The target is a BadM/Rrf2 family transcriptional regulator from Spirochaetales.

Target sequence: MKVSSRTQFGFQILCYLALRYGGAPVQGSELATVTGTTEKYIGQIMLTLRASPLVLSSRGAQGGYYLARHPASISLYETLLALEGELPQFEPLSGFASQEFLNNSLKVMQSLLTASLANPLKAHTLEDLVRQGQQASGFGDWVI

Starting binder: MSELSEEEFRFFRRHPEIFAKYVEYYREKYRKLSPEERREARRNPERLEELLDEIGREVLERLRRELQ

Structure prediction before any mutation:
């Protein structure tokens, strides 16, 4: 499975907004700096995030971007869905097996794969992701 | 424009229950876009921005009427 670079930047943006939740809106230039990309690219990702909406914006000298809901109420599942548009789909086979148990066994496997992706993401929030990232930084390398 | 003014942002910060309604109405309205509008939004960032701006304005107007 391949997650786009756009989606990866989207997760970083959402985490940074979650860290800043309750404060002033975050400018696109600041988001570009902390994520290592351009303001133009940030703006393109933000259109996607404003459509869900996970993010809203305000105008003016003190304007910028902010989360539409508290980070503890935003599941990682819904962030993935907003950024990718839909869950990964299984490519259809060109035909059906002659024995029905084979077609049914494939559906079971597909359901298990889908649940294995979706269920952990539904069980975790943006707040959890930020805290886990901070804890990893606080530990440093486990052997160092 | 779907972007809030600084005054609107400060108002919603002080009235989170009204902000929650704004977000709910915004999401509801986006989900009810026609199939044609959704196709245009997927293919054209300028069209998506226009639709989001229209949605934001309409939701603000609805909220103002409800608060009177």

All structures and outcomes here are computed predictions, assessed at the binding interface, and none is measured.

The first variant changes binder Leu52 to Glu in helix 4, where the leucine rests against target Arg50 and Ala51. It ranks far worse than the start, which remains the working design. The variant cannot be placed reliably on the target, so its contacts are unknown. Burying a carboxylate in place of a hydrocarbon probably costs more than the nearby arginine can repay.

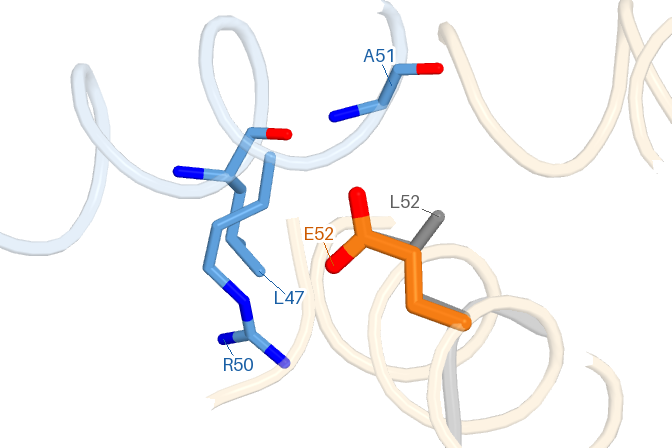
Leu52 to Glu, laid onto the earlier pose, with the old side chain in gray, the new one in orange and target Leu47, Arg50 and Ala51 in blue. The close-ups each come from a single predicted structure, whose polar contacts are dashed; some don't hold up in repeat predictions, and the text doesn't count them.

In the binder's N-terminal loop, Glu3 to Asp shortens a residue that touches target Ser57 and hydrogen-bonds through its backbone to Arg59. Predicted affinity is higher, and this becomes the working design. Asp3 forms a salt bridge with target Arg50, lies against Leu56 and hydrogen-bonds to Ser57 through both backbone and side chain. Binder Ser2 also gains a hydrogen bond to target Arg59. The shorter side chain seems to hold the same charge where it can serve Arg50 and Ser57 together.

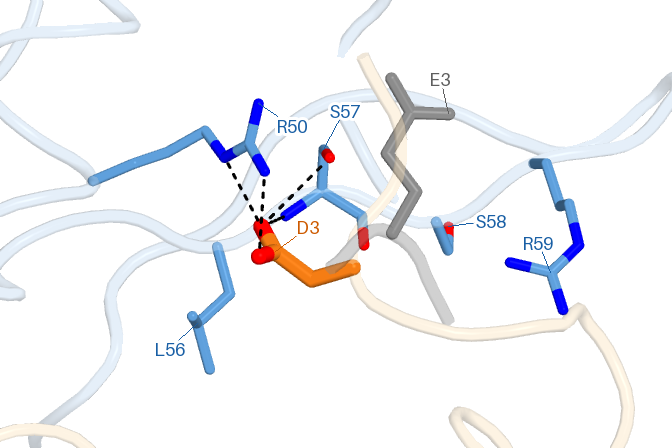
Glu3 to Asp, with target Arg50, Leu56, Ser57, Ser58 and Arg59.

Binder Asp53 to Val replaces a helix 4 residue that forms a salt bridge with target Arg50. The mutation is expected to hurt and is dropped. Valine only grazes the arginine, which pairs with binder Glu49 instead. A nonpolar side chain is probably a poor neighbor for this charge, and the substitute bridge does not appear to compensate.

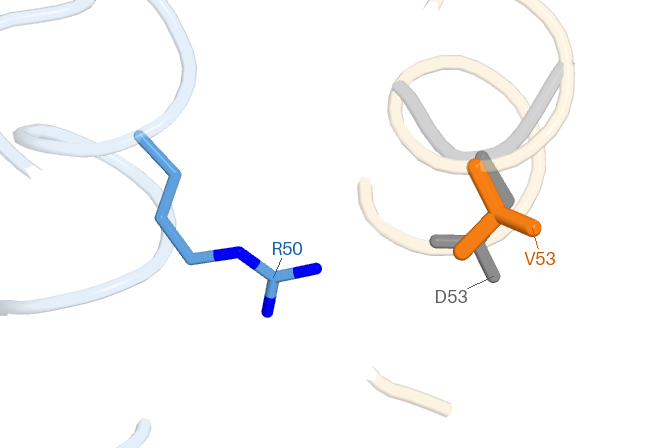
Asp53 to Val, beside target Arg50.

On the same helix, Glu49 to Asp alters a residue in contact with target Leu47. This variant ranks worse, so Glu49 stays. Asp49 keeps that contact and adds a salt bridge to target Arg50, but binder Ser2 loses its hydrogen bond to target Arg59, and binder Asp3 loses contact with target Leu56 and a bond to the Ser57 backbone. The new bridge may compete for Arg50 and unsettle the loop.

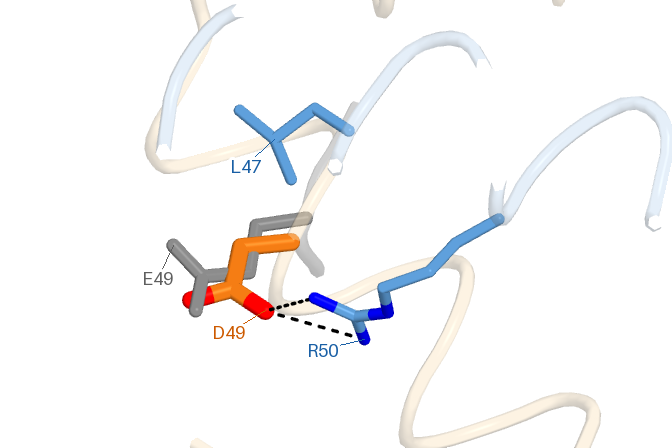
Glu49 to Asp, with target Leu47 and Arg50.

Binder Phe19 to His changes a helix 2 ring that sits against target Leu56, Tyr66 and Ala68. The result is a predicted gain, and His19 joins Asp3 in the working design. Histidine still touches target Tyr66 and Ala68 and now hydrogen-bonds to the tyrosine, which binder Leu4 also reaches. The likely benefit is a ring that fills the space while offering the tyrosine a polar partner.

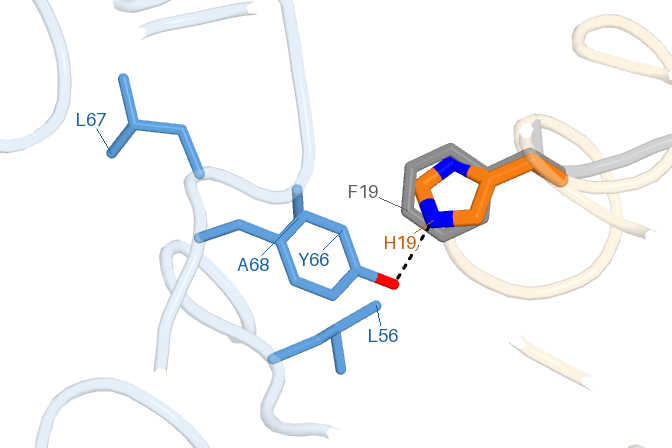
Phe19 to His, with target Leu56, Tyr66, Leu67 and Ala68.

In binder helix 1, Arg13 to Ile replaces a side chain that touches target Gly22 and hydrogen-bonds to the backbone of Gly22 and Gly23. Predicted affinity is lower, and Arg13 is retained. Isoleucine finds no lasting contact, while binder Leu4 parts from target Tyr66 and binder His19 from target Ala68. Reaching this glycine loop seems to require a long hydrogen-bond donor.

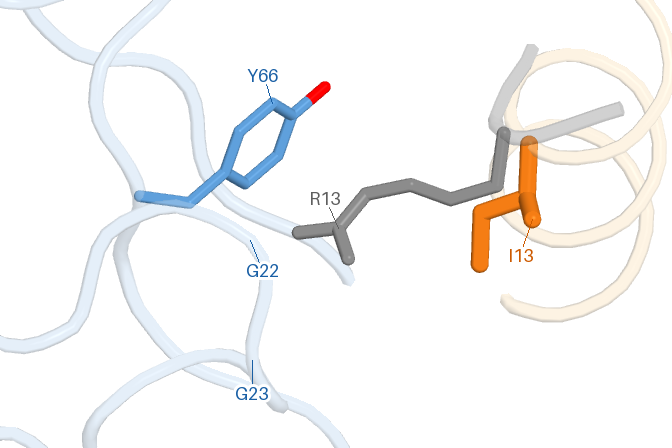
Arg13 to Ile, with target Gly22, Gly23 and Tyr66.

The next mutation is Arg27 to Trp in binder helix 2, where the arginine touches target Pro53 and lies near the like charge of target Arg69. The predicted loss is large, and the working design is unchanged. Tryptophan meets target Ser52 and Pro53, and binder His19 gains contact with target Leu56, but binder Val23 comes away from Pro53. The bulky indole may disturb neighboring packing enough to outweigh any relief from charge repulsion.

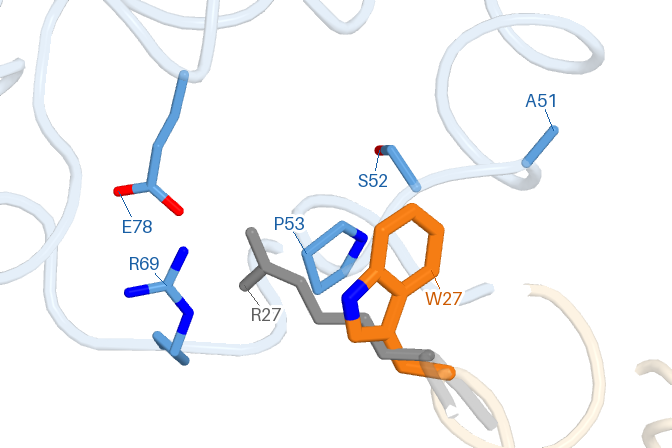
Arg27 to Trp, with target Ala51, Ser52, Pro53, Arg69 and Glu78.

Binder Leu4 to Gln alters a loop residue that pairs its backbone with those of target Ser57 and Arg59 and nestles against Ser58 and Tyr66. The variant ranks far worse and is set aside. Gln4 has no persistent target contact, and the binder shifts, with its Asp3 losing a bond to target Ser57 and its Phe9 moving from target Ser58 toward Gly23 and Ala24. The hydrophobic leucine probably holds the loop in register, so even backbone hydrogen bonds can depend on a side chain.

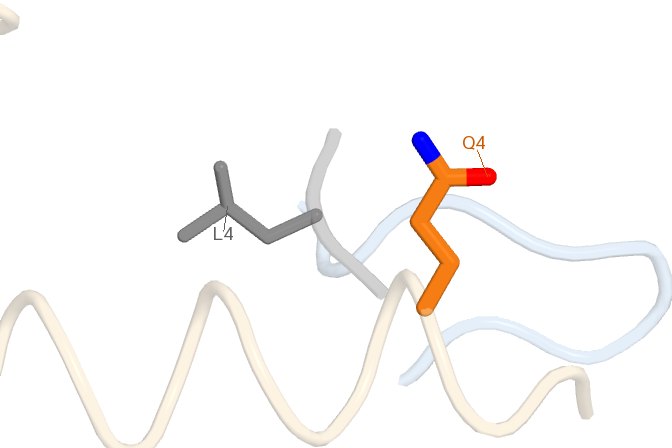
Leu4 to Gln, with the old binder laid onto the new pose.

In binder helix 2, Tyr26 to Ile replaces a ring that leans on target Pro53 and hydrogen-bonds to the backbone of Arg50. Predicted affinity is much lower, and the mutation is not kept. No dependable bound arrangement emerges. Isoleucine has neither a flat face for the proline nor a side-chain donor for the backbone, and either lack could matter.

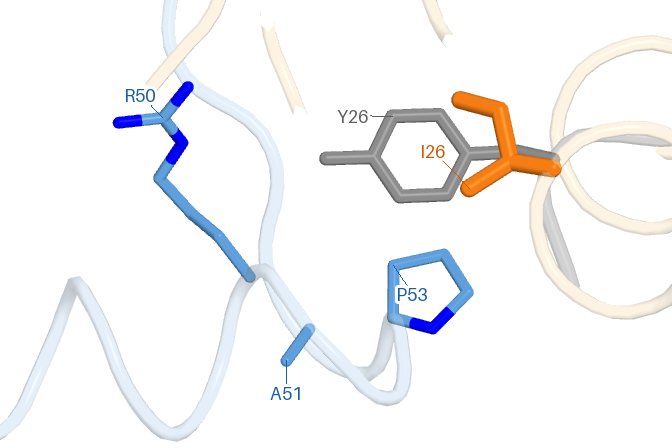
Tyr26 to Ile, laid onto the earlier pose, with target Arg50, Ala51 and Pro53.

Binder Phe9 to Gln changes a helix 1 residue that contacts target Pro25, Ser58 and Tyr66. This is expected to hurt badly, so Phe9 stays. Glutamine reaches Ser58 and Tyr66 but not Pro25, and target Tyr66 loses its contact with binder Leu4 and its hydrogen bond with binder His19. Binder Glu6 gains bonds to the backbone of target Ala61 and Gln62, apparently too little to offset this. The phenyl ring likely organizes the cluster around Tyr66.

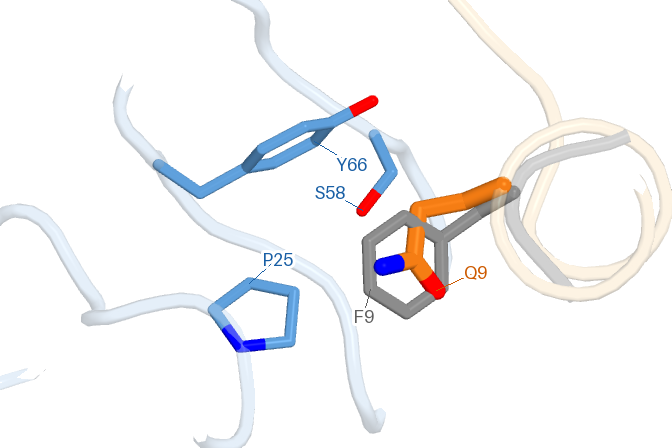
Phe9 to Gln, with target Pro25, Ser58 and Tyr66.

Near the binder's N terminus, Ser2 to Phe enlarges a residue that lies along target Ser57, Ser58 and Arg59, with a hydrogen bond from its backbone to Arg59. Predicted affinity is about the same, and the working design keeps serine. Phenylalanine touches the same residues without that bond. This polar stretch seems to offer little reward for extra hydrophobic bulk.

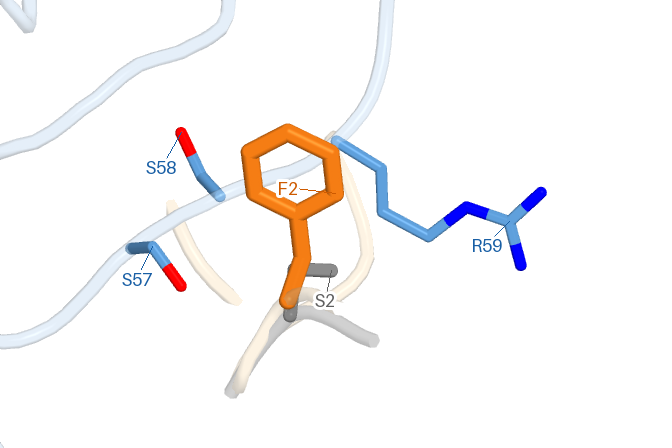
Ser2 to Phe, with target Ser57, Ser58 and Arg59.

Binder Tyr26 to His returns to the ring that touches target Pro53 and bonds to the Arg50 backbone. The variant ranks better and becomes the working design. Histidine preserves both interactions, which fits the idea that this site prefers a ring with a donor, unlike isoleucine. Elsewhere, binder Arg13, His19 and Arg27 lose their packing against target Gly22, Tyr66 and Pro53, respectively. The contacts do not explain the advantage over tyrosine.

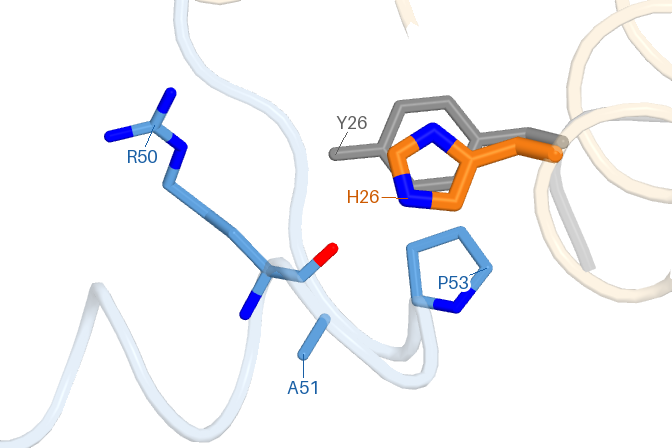
Tyr26 to His, with target Arg50, Ala51 and Pro53.

Binder His19 to Val replaces a ring that now contacts target Leu56 and Ala68 and hydrogen-bonds to Tyr66. The outcome is a predicted loss, and His19 remains. Valine only brushes Leu56 and Ala68 and cannot make the bond. Some contacts appear elsewhere, including binder Phe12 against target Leu56, but binder Val23 leaves target Ala68. Valine probably lacks both the reach and the polarity for this site.

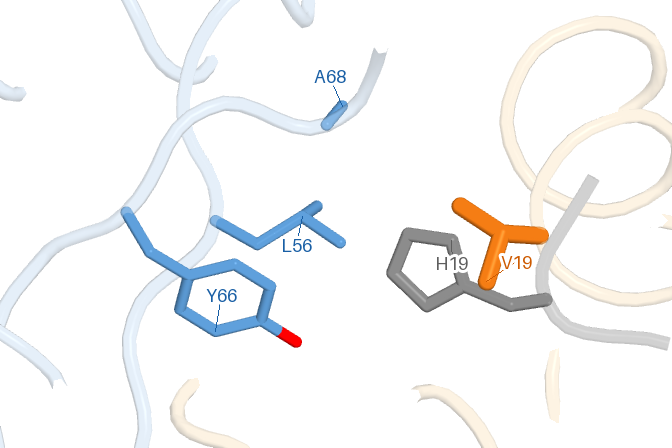
His19 to Val, with target Leu56, Tyr66 and Ala68.

In binder helix 1, Glu8 to Tyr changes a residue in marginal contact with target Arg59. It ranks worse and is discarded. Tyrosine finds no steady partner, and the binder's N-terminal loop rearranges: Met1 loses its backbone bond to target Arg50, Ser2 trades target Ser57 and Ser58 for Arg50, and Asp3 picks up target Arg59. The acid may help position Arg59 through charge attraction, though the evidence is indirect.

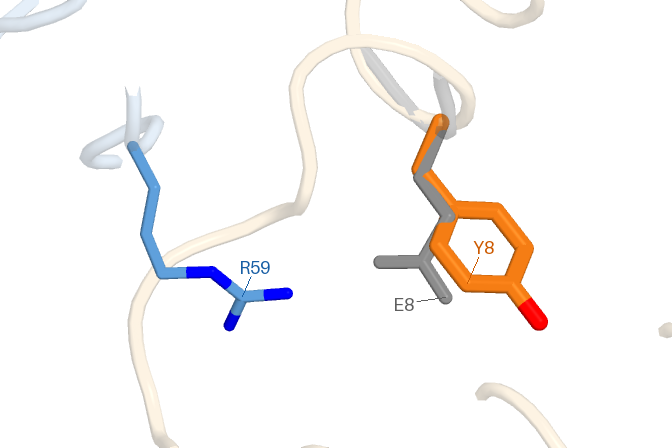
Glu8 to Tyr, with target Arg59.

Binder Val23 to Ala trims a helix 2 side chain seated against target Pro53 and Ala68. Predicted affinity is far lower, so valine is kept. Alanine scarcely reaches Pro53 and no longer meets Ala68, and contacts in the binder's N-terminal loop shift too. Removing the methyl groups probably leaves a gap in a closely fitted nonpolar patch.

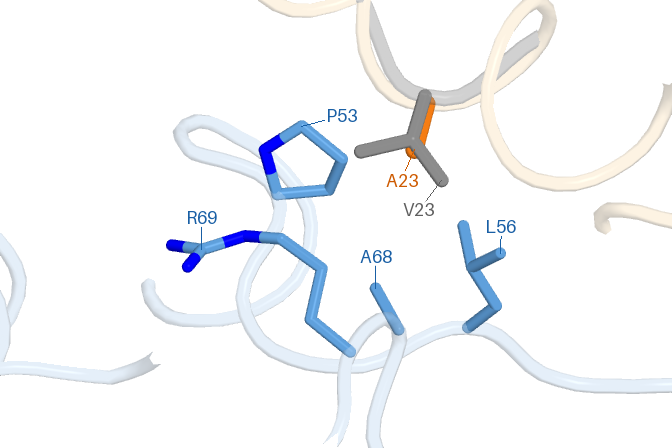
Val23 to Ala, with target Pro53, Leu56, Ala68 and Arg69.

Binder His19 to Leu again changes the residue that touches target Leu56 and Ala68 and bonds to Tyr66. The mutation is expected to hurt and is not carried forward. Like valine, leucine makes only glancing contact with Leu56 and Ala68 and gives up the hydrogen bond. Binder Val23 loses target Ala68, and binder Arg39 loses its salt bridge to target Glu86. Since a longer aliphatic side chain also falls short, histidine's advantage probably lies in its polar ring.

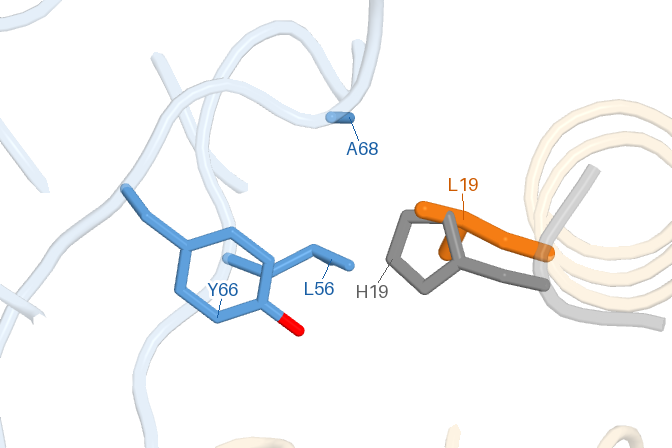
His19 to Leu, with target Leu56, Tyr66 and Ala68.

The best design overall combines Glu3 to Asp, Phe19 to His and Tyr26 to His. It ranks far better than the start, and its interface is predicted with confidence.

Final binder: MSDLSEEEFRFFRRHPEIHAKYVEYHREKYRKLSPEERREARRNPERLEELLDEIGREVLERLRRELQ

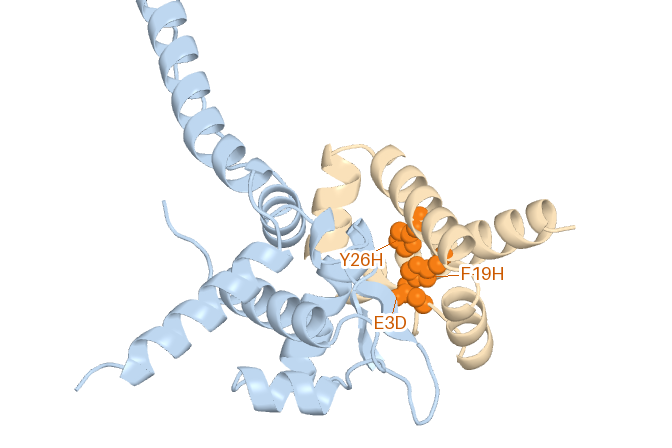
The final complex, with the target in pale blue, the binder in pale orange and binder Asp3, His19 and His26 as orange spheres.

Against this target, the predictions favor a binder loop that pairs backbones with target Ser57 through Arg59. That loop does best with a short acid at position 3, to engage target Arg50 and Ser57, and a hydrophobic anchor at position 4. Binder position 2 is more tolerant.

On the binder's helices, they favor an aromatic ring at position 9 against target Pro25 and Tyr66, valine at 23 against target Pro53 and Ala68, and leucine at 52 against target Arg50 and Ala51. Binder positions 19 and 26 prefer small hydrogen-bonding rings, for target Tyr66 and the Arg50 backbone respectively, while position 13 prefers a long donor for the target's glycine loop. Binder Glu8, Glu49 and Asp53 each outrank the replacement tried, although Glu8 and Asp53 are not among the final design's steady contacts.

The predictions argue against making the hydrophobic anchors polar or smaller, putting aliphatic side chains at binder positions 13, 19 or 26, and placing a bulky ring at 27. They also disfavor a new salt bridge to target Arg50 when it comes at the expense of the loop's contacts.